# Reviewing an antibody Fv against ribosomal protein eL38

This site on eL38, a protein of the large ribosomal subunit, poses a mixed chemical problem. Its helices set lysine and arginine beside aliphatic, polar and acidic side chains, while an adjoining loop offers proline rings and exposed backbone. A binder has to cover the nonpolar surface without burying charges or hydrogen-bonding groups unpartnered.

Target sequence: MPKEVKDIKHFLLIARRKDARSVIIKRNSERVTRQGNTKFKVRCSRYLYTLSVGDKEKAEKLKQSLPPGLNVKEIKPNSKST

Starting Fv: VH: QVQLQESGPGLVKPSETLSLTCTVSGFIGEFDVLHWVRQAPGKGLEWLGVIWGDGYAYYNTPFTSRLTISVDTSKNQFSLKLSSVTAADTAVYYCARYEENGNMHWGQGTLVTVSS VL: EIVLTQSPDFQSVTPKEKVTITCRASQSVSSNLHWYQQKPDQSPKLLIKHASTLASGIPSRFSGSGSGTDFTLTINSLEAEDAATYYCQQTNSWVLTFGQGTKLEIK

In silico complex, binder last:
């Protein structure tokens, strides 16, 4: 069941849980927004928790603040066909 | 431009507590992260533990009973206390954290010798 | 606990040669494997993050590859300044571990 999280503090507390398994980091294309929009998704036993971070520098700092022991995967923005 | 400086006594007697401080330039945010790592003379690197600016800490398994890592945000300091030390705890102790560019920045390290 | 075993422990090399150092993990670490360089009397310096990503400011002669349990650090044309000890480190578990190190010396 997906759950949206609006607060970086709450996201990090969830990521520190023993049942947190992995984090997916997906950056939206800069073509969509000038500021960029990065989604962090932490998979736990019951829920997938999602946080959106608009600021690129805050997103990079959050990536560096993730607990060790999470399987972190970063996904490039989708390419467009011509 | 993060500056990290380890400080503390260079000599500690066996069975006593080793205490170190890592001073950080700038303020410590709630989710800033700091690692402690040590290196015995002529040996490899050993990770001791991690702490966030909110005071949450996690320790390497052999150290869970002897090691305390703490933070004082008003002083821009992280601290390490290792109790019941022996000669095996003689090492250079480093604090380290990620910079905004994703590089790990390490302090210069401080040698602590455990000797009677 | 995840044990990282590096090979070789020591290598004496001639400048401009290609150098390969391996790191084997006792269980899968996915791509959560990083490489550090430590010169004598200096702090460690990050070279490669997440198996293959070059850290900021690191010369392009360094590269990394691998995933799962088997990883490789490559120096494509060794320079004299590359004489150092190299460590792999994993961040796949809550308990972080380093390999035992590989010392490179210049002949």
């Amino acid at each position: 069941m997906p759950k949206e999280v609006k607060d970086i503090k709450h996201f990090l507390l969830i990521a520190r849980r023993k049942d947190a398994r992995s984090v997916i980091i997906k950056r939206n294309s800069e073509r969509v927004t000038r500021q960029g929009n990065t989604k962090f998704k932490v998979r736990c036993s019951r829920y997938l928790y999602t946080l959106s971070v608009g600021d690129k520098e805050k997103a990079e700092k959050l990536k560096q603040s993730l607990p060790p022991g999470l399987n972190v995967k970063e996904i490039k923005p989708n390419s467009k066909s011509t | 431009q993060v500056q990290l400086q380890e400080s503390g006594p260079g000599l500690v007697k066996p069975s006593e507590t080793l205490s170190l401080t890592c001073t950080v330039s700038g303020f410590i945010g709630e989710f800033d992260v700091l690692h402690w790592v040590r290196q015995a003379p002529g040996k490899g690197l050993e990770w001791l533990g991690v702490i966030w600016g909110d005071g949450y800490a996690y320790y390497n398994t052999p150290f869970t009973s002897r090691l305390t890592i703490s933070v004082d945000t008003s002083k821009n300091q992280f601290s390490l206390k290792l109790s019941s030390v022996t000669a095996a705890d003689t090492a250079v102790y480093y604090c380290a954290r990620y910079e905004e560019n994703g590089n790990m920045h390490w302090g210069q390290g401080t040698l602590v010798t455990v000797s009677s | 606990e995840i044990v990282l075993t590096q090979s070789p422990d020591f290598q004496s090399v001639t400048p401009k040669e290609k150098v390969t150092i391996t790191c084997r993990a006792s269980q899968s670490v996915s791509s959560n494997l990083h490489w550090y360089q430590q010169k004598p009397d200096q702090s460690p310096k990050l070279l490669i993050k997440h198996a293959s990503t070059l850290a900021s400011g690191i010369p392009s002669r360094f590269s990394g590859s691998g995933s799962g349990t088997d990883f490789t650090l490559t120096i494509n044309s060794l320079e004299a300044e590359d004489a150092a000890t190299y460590y792999c480190q994993q961040t796949n578990s809550w308990v972080l571990t380093f390999g035992q190190g590989t010392k490179l010396e210049i002949k």

Every gain, loss and neutral result here, like every structure, is computed rather than measured. Binder residues are marked HC (heavy chain) or LC (light chain), and unmarked residues belong to the target. Numbering is sequential along each chain.

In the starting model, HC Glu30, HC Asp32 and HC Asp54 form salt bridges with Lys9, Lys61 and Arg16 respectively. Aromatic side chains gather around Arg16, Pro67 and Pro68, and the CDR-L3 backbone hydrogen-bonds to Gly69. Each variant is built on and ranked against the best design so far, called the reference.

## 1. HC W52Y

HC Trp52, in CDR-H2, lies against Arg16, Pro67 and Pro68 and hydrogen-bonds to the Ser65 backbone. Tyrosine brings a predicted loss. The variant cannot be placed reliably, but a smaller ring probably struggles to span both helix and loop.

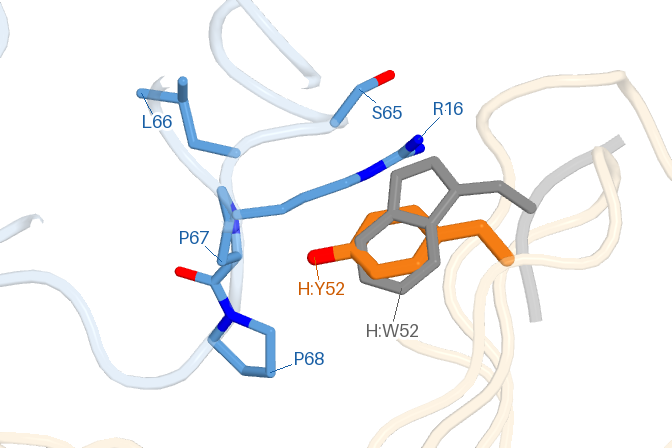
HC W52Y, with the old side chain gray, the new one orange, and target Arg16, Ser65, Leu66, Pro67 and Pro68 blue. Dashes in these pictures mark polar contacts in a single prediction; the discussion ignores those that don't recur across predictions.

## 2. HC D54Q

Glutamine replaces HC Asp54, the CDR-H2 residue that forms a salt bridge with Arg16. The predicted loss is large. No dependable pose emerges, though a neutral amide is likely a poor replacement for a carboxylate facing arginine.

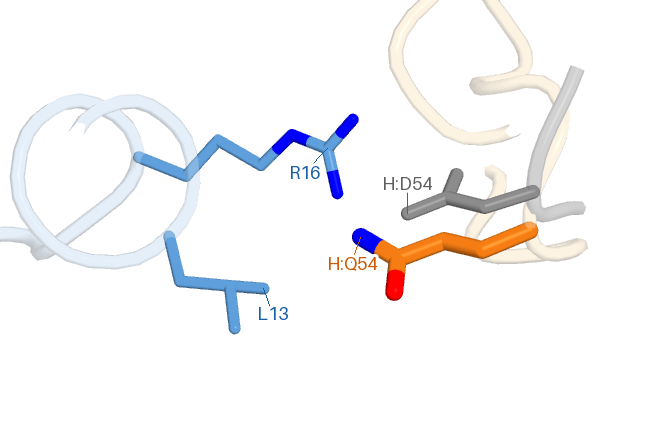
HC D54Q laid onto the earlier pose, with target Leu13 and Arg16.

## 3. LC N92G

LC Asn92, in CDR-L3, only grazes Gly69 and Leu70. Glycine gives a predicted gain and enters the reference. It keeps just a faint contact with Gly69, so the benefit may come from backbone freedom or reduced crowding beside the target loop.

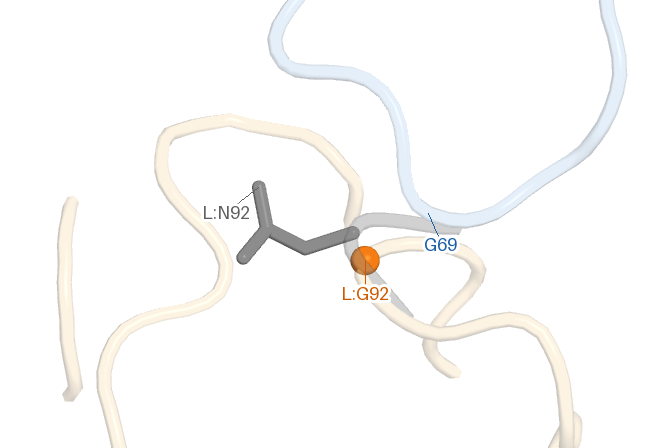
LC N92G beside target Gly69.

## 4. LC G92P and LC S93N

In the reference, LC Gly92 brushes Gly69, and LC Ser93 lightly touches Pro68 and Gly69. Changing them to proline and asparagine produces a large predicted loss. The pose is uncertain. Proline may restrict the CDR-L3 backbone unfavorably, but the two effects cannot be separated.

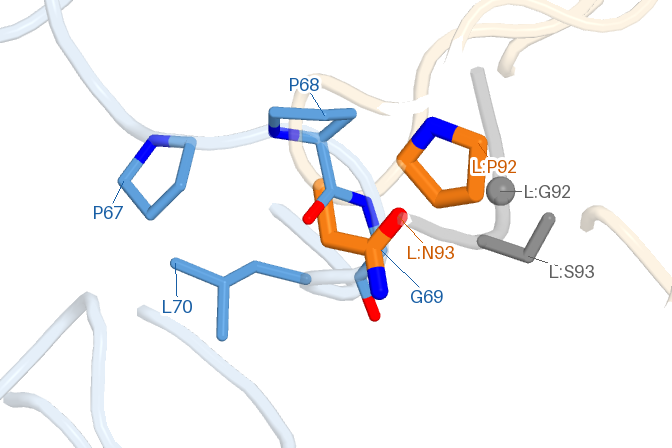
LC G92P and S93N laid onto the earlier pose, with target Pro67, Pro68, Gly69 and Leu70.

## 5. HC Y56W

HC Tyr56 rests against Arg16 from CDR-H2, and this trial exchanges it for tryptophan. A large predicted loss follows, with no trustworthy placement of the variant. The bulkier indole may not fit among the other side chains surrounding Arg16.

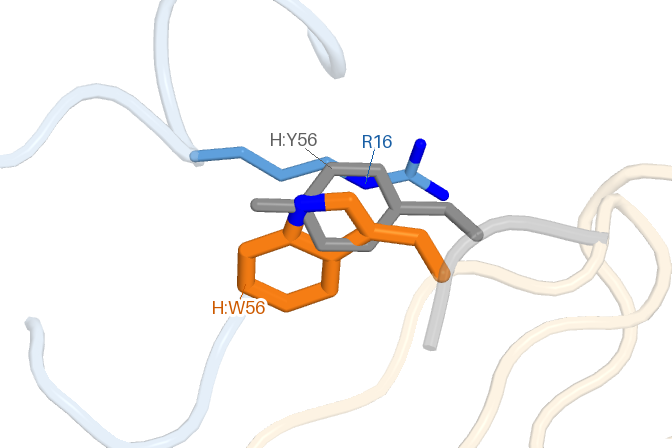
HC Y56W beside target Arg16.

## 6. LC N32S

LC Asn32, in CDR-L1, skims Leu70 and Asn71. With serine the prediction is essentially unchanged, and the reference keeps asparagine. Serine makes no persistent target contact, and HC Trp52 loses its packing against Pro68. This peripheral position appears to contribute little.

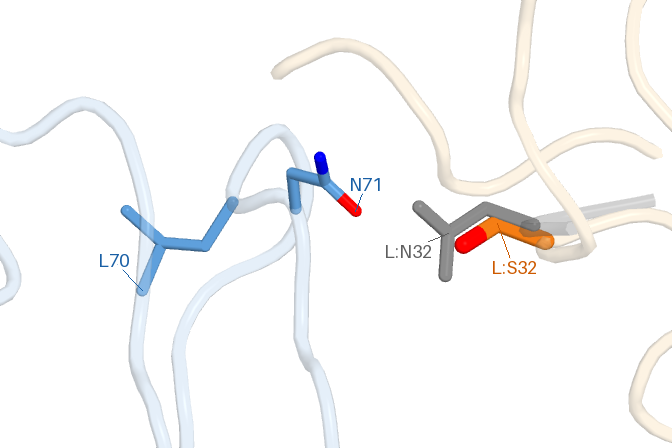
LC N32S with target Leu70 and Asn71.

## 7. LC S93Y

Tyrosine takes the place of LC Ser93, which sits in light contact with Pro68 and Gly69. The result is a predicted loss. The new residue merely grazes Gly69, suggesting that its ring adds bulk without finding a surface to cover.

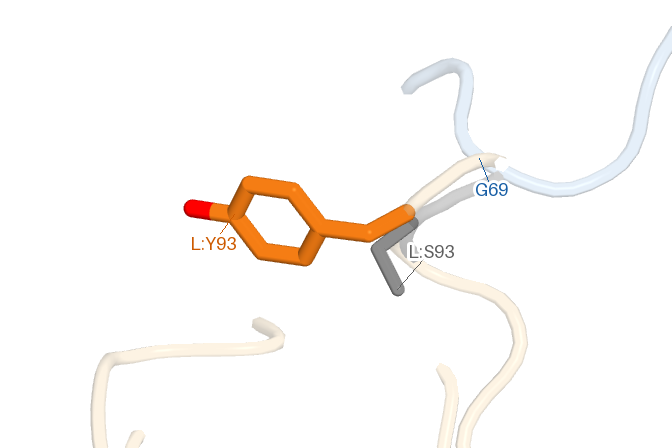
LC S93Y beside target Gly69.

## 8. LC W94S

LC Trp94, in CDR-L3, covers Arg16, Pro67 and Pro68. Substituting serine leads to a predicted loss. Only glancing contacts with Pro68 and Gly69 are made, and HC Val33 no longer packs against Ser65. The broad indole probably helps seat the Fv on the prolines.

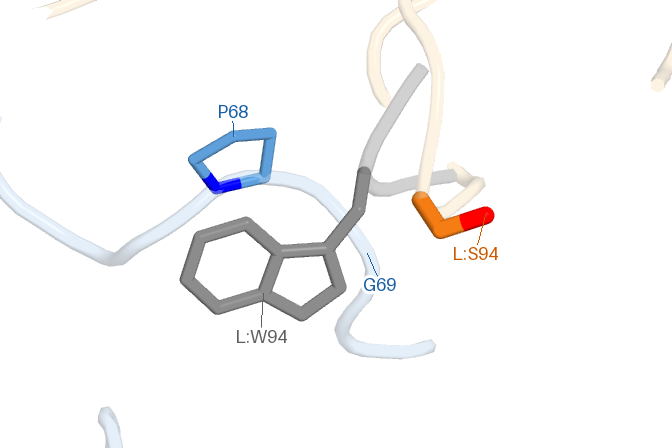
LC W94S with target Pro68 and Gly69, the old binder laid onto the new pose.

## 9. HC Y98K

HC Tyr98, in CDR-H3, has only marginal contact with Gln64 in the current reference. Lysine delivers a large predicted gain and is carried forward. It packs against Gln64, plausibly because a slender, flexible chain can follow the helix surface more closely than a rigid ring.

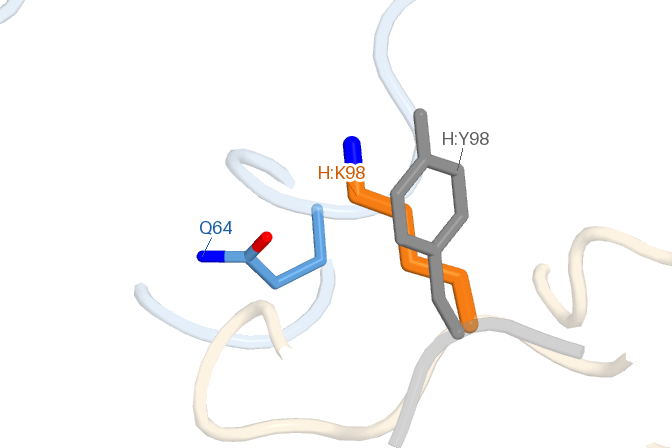
HC Y98K beside target Gln64.

## 10. HC Y56Q and HC K98E

Glutamine replaces HC Tyr56, which lies on Arg16, and glutamate replaces HC Lys98, which lies on Gln64. Together they incur a large predicted loss and leave the pose unresolved. Removing the ring, reversing the charge, or both could be responsible.

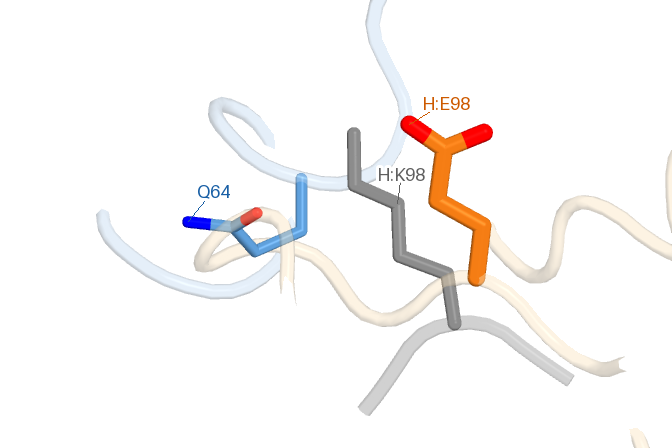
HC K98E laid onto the earlier pose, with target Gln64.

## 11. HC W52Y and HC K98H

HC Trp52 contacts Arg16, Ser65, Pro67 and Pro68, while HC Lys98 meets Gln64. For tyrosine and histidine at these positions, the predicted loss is large.

The pose shifts. HC Tyr52 retains Arg16 and the Ser65 backbone hydrogen bond but leaves both prolines, and HC His98 sits on Pro68 instead of Gln64. LC Asn32 gains packing and a hydrogen bond with Asn71, whereas HC Phe31 loses Ile8, LC Trp94 loses Pro68, and LC Thr91 loses its backbone bond to Gly69. A disturbed fit to the target loop may explain the outcome. HC W52Y is unfavorable alone, but histidine's share is unknown.

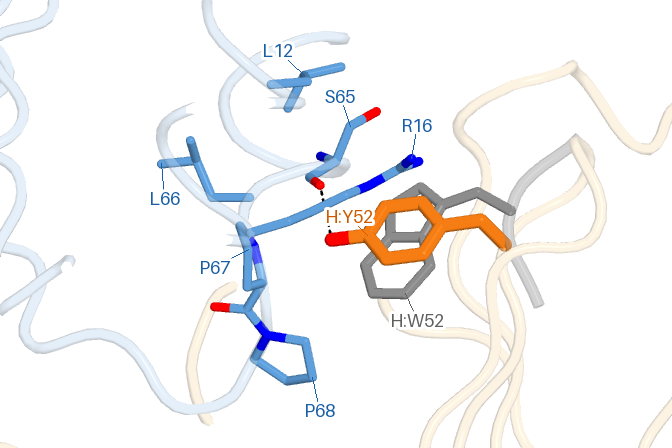
HC W52Y with target Leu12, Arg16, Ser65, Leu66, Pro67 and Pro68.

## 12. LC G92T and LC W94I

Threonine replaces LC Gly92, which brushes Gly69, and isoleucine replaces LC Trp94, which covers Arg16, Pro67 and Pro68. This pair shows a large predicted loss, and no reliable binding geometry is obtained. Branched side chains may constrain CDR-L3, and losing the indole probably costs packing, although neither substitution is isolated.

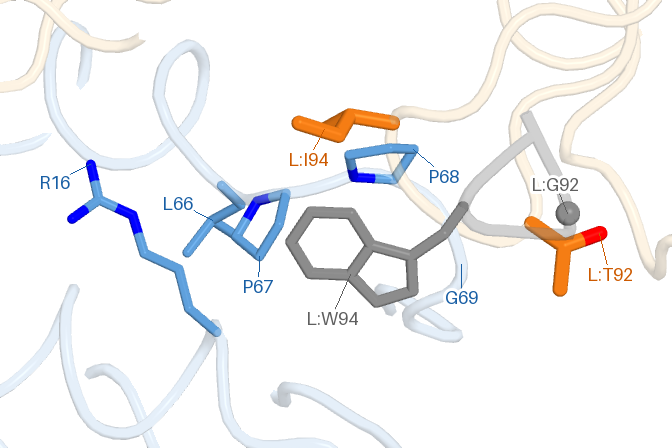
LC G92T and W94I laid onto the earlier pose, with target Arg16, Leu66, Pro67, Pro68 and Gly69.

## 13. HC F31L and HC E99G

HC Phe31, in CDR-H1, packs against Ile8, Lys9, Leu12 and Lys61, and its backbone hydrogen-bonds to Ser65. HC Glu99, in CDR-H3, scarcely reaches Gln64. Leucine and glycine together yield a predicted gain, and both join the reference.

HC Leu31 nestles against Ile8, Lys61, Leu62 and Ser65, keeping the backbone bond. New hydrogen bonds link HC Trp52 to Ser65, HC Lys98 to the Gln64 backbone, and the HC Asn101 backbone to Glu60. Leucine may fit better between the helices while glycine lets CDR-H3 settle, but the credit belongs to the pair.

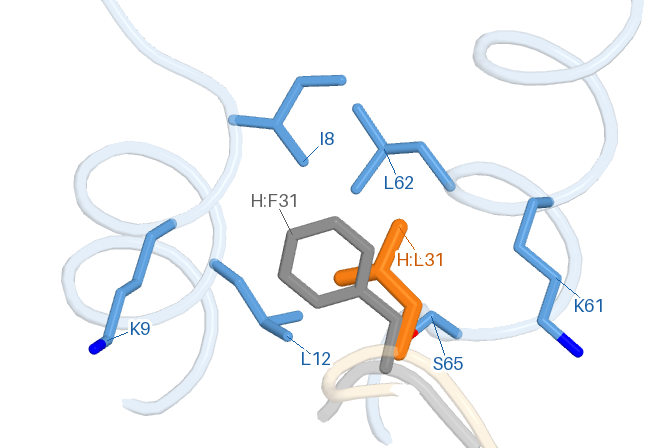
HC F31L with target Ile8, Lys9, Leu12, Lys61, Leu62 and Ser65.

## 14. LC T91I

LC Thr91, in CDR-L3, shares a backbone-to-backbone hydrogen bond with Gly69. Isoleucine is predicted to be about neutral and is not retained. It touches Pro68 and Gly69 lightly, without that bond. The contacts do not explain why the exchange costs so little.

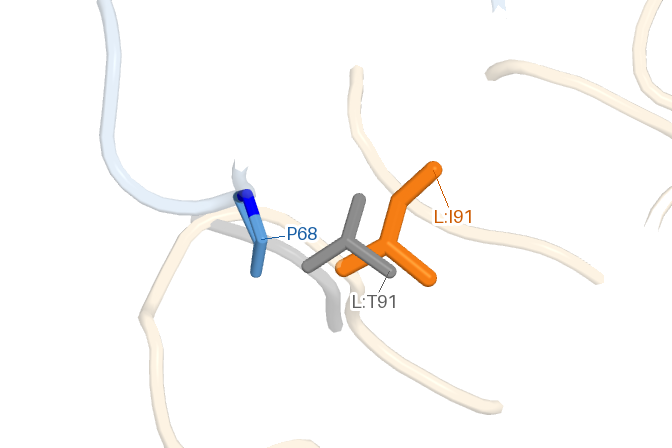
LC T91I beside target Pro68.

## 15. HC K98R

HC Lys98 packs against Gln64 and hydrogen-bonds to its backbone. Arginine brings no clear predicted gain or loss, so lysine stays. The packing persists without the hydrogen bond, suggesting that a long, flexible, cationic chain matters more than that particular bond.

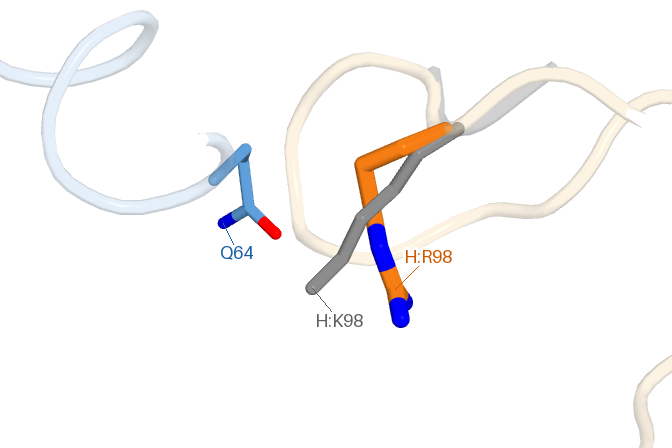
HC K98R beside target Gln64.

## 16. LC S93R

LC Ser93, at the fringe of Pro68 and Gly69, becomes arginine. This substitution registers a predicted loss. Like tyrosine, arginine only brushes Gly69, which suggests that large side chains are poorly accommodated here.

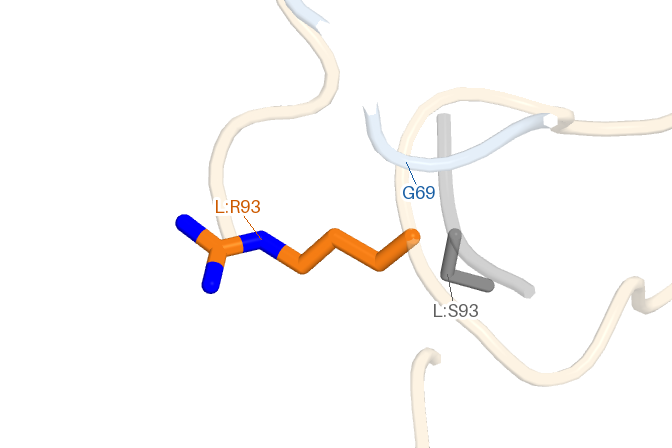
LC S93R beside target Gly69.

## 17. HC D54E and HC N101F

HC Asp54 pairs with Arg16, and the backbone of HC Asn101, in CDR-H3, hydrogen-bonds to Glu60. Glutamate and phenylalanine leave the prediction about level, and neither is adopted. HC Glu54 preserves the salt bridge and adds packing against Lys9, while HC Phe101 keeps the backbone bond and lies against Glu60. Set beside HC D54Q, this suggests that charge matters more than length, though the paired substitutions could offset each other.

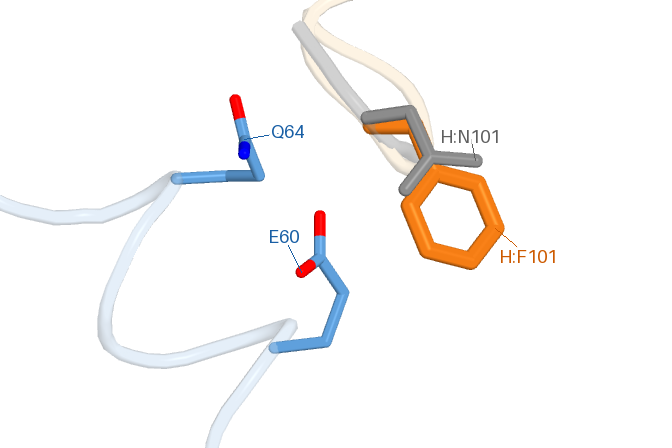
HC N101F with target Glu60 and Gln64.

## What this target wants from a binder

The best design overall comes from trial 13. It carries LC N92G, HC Y98K, HC F31L and HC E99G, and shows a large predicted gain over the start, with a confidently modelled interface.

Final Fv: VH: QVQLQESGPGLVKPSETLSLTCTVSGFIGELDVLHWVRQAPGKGLEWLGVIWGDGYAYYNTPFTSRLTISVDTSKNQFSLKLSSVTAADTAVYYCARKGENGNMHWGQGTLVTVSS VL: EIVLTQSPDFQSVTPKEKVTITCRASQSVSSNLHWYQQKPDQSPKLLIKHASTLASGIPSRFSGSGSGTDFTLTINSLEAEDAATYYCQQTGSWVLTFGQGTKLEIK

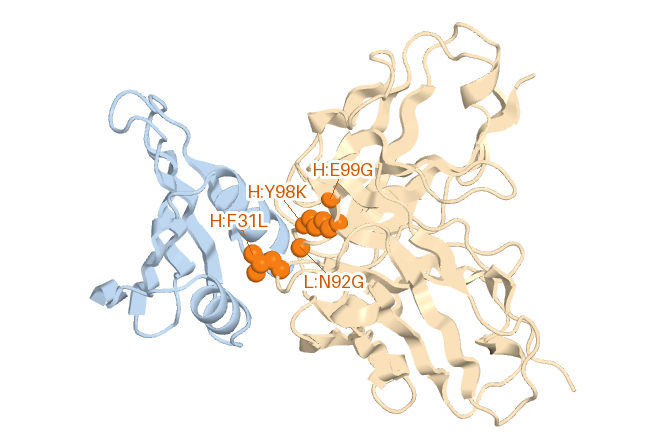
The whole final complex, with the target pale blue, the binder pale orange, and side chains that differ from the start as orange spheres.

The predictions favor surrounding Arg16 with an acid at HC 54, tyrosine at HC 56, and tryptophans at HC 52 and LC 94 that also cover Pro67 and Pro68. Against Gln64, they favor lysine or arginine at HC 98. Leucine at HC 31 is preferred in combination with glycine at HC 99. Beside Gly69, small residues fare best: glycine at LC 92 and serine at LC 93.

HC Glu30 and HC Asp32 keep their modelled salt bridges with Lys9 and Lys61, while HC Arg97 places a like charge near Lys61. No trial tests these positions. LC 32 and LC 91 tolerate the substitutions tried, as does HC 101 within a pair.

The predictions argue against neutralizing HC 54, shrinking either of the two tryptophans, enlarging HC 56, or adding bulk at LC 93. Proline or threonine at LC 92, glutamine at HC 56, and glutamate or histidine at HC 98 also look unfavorable, although that evidence comes only from paired substitutions.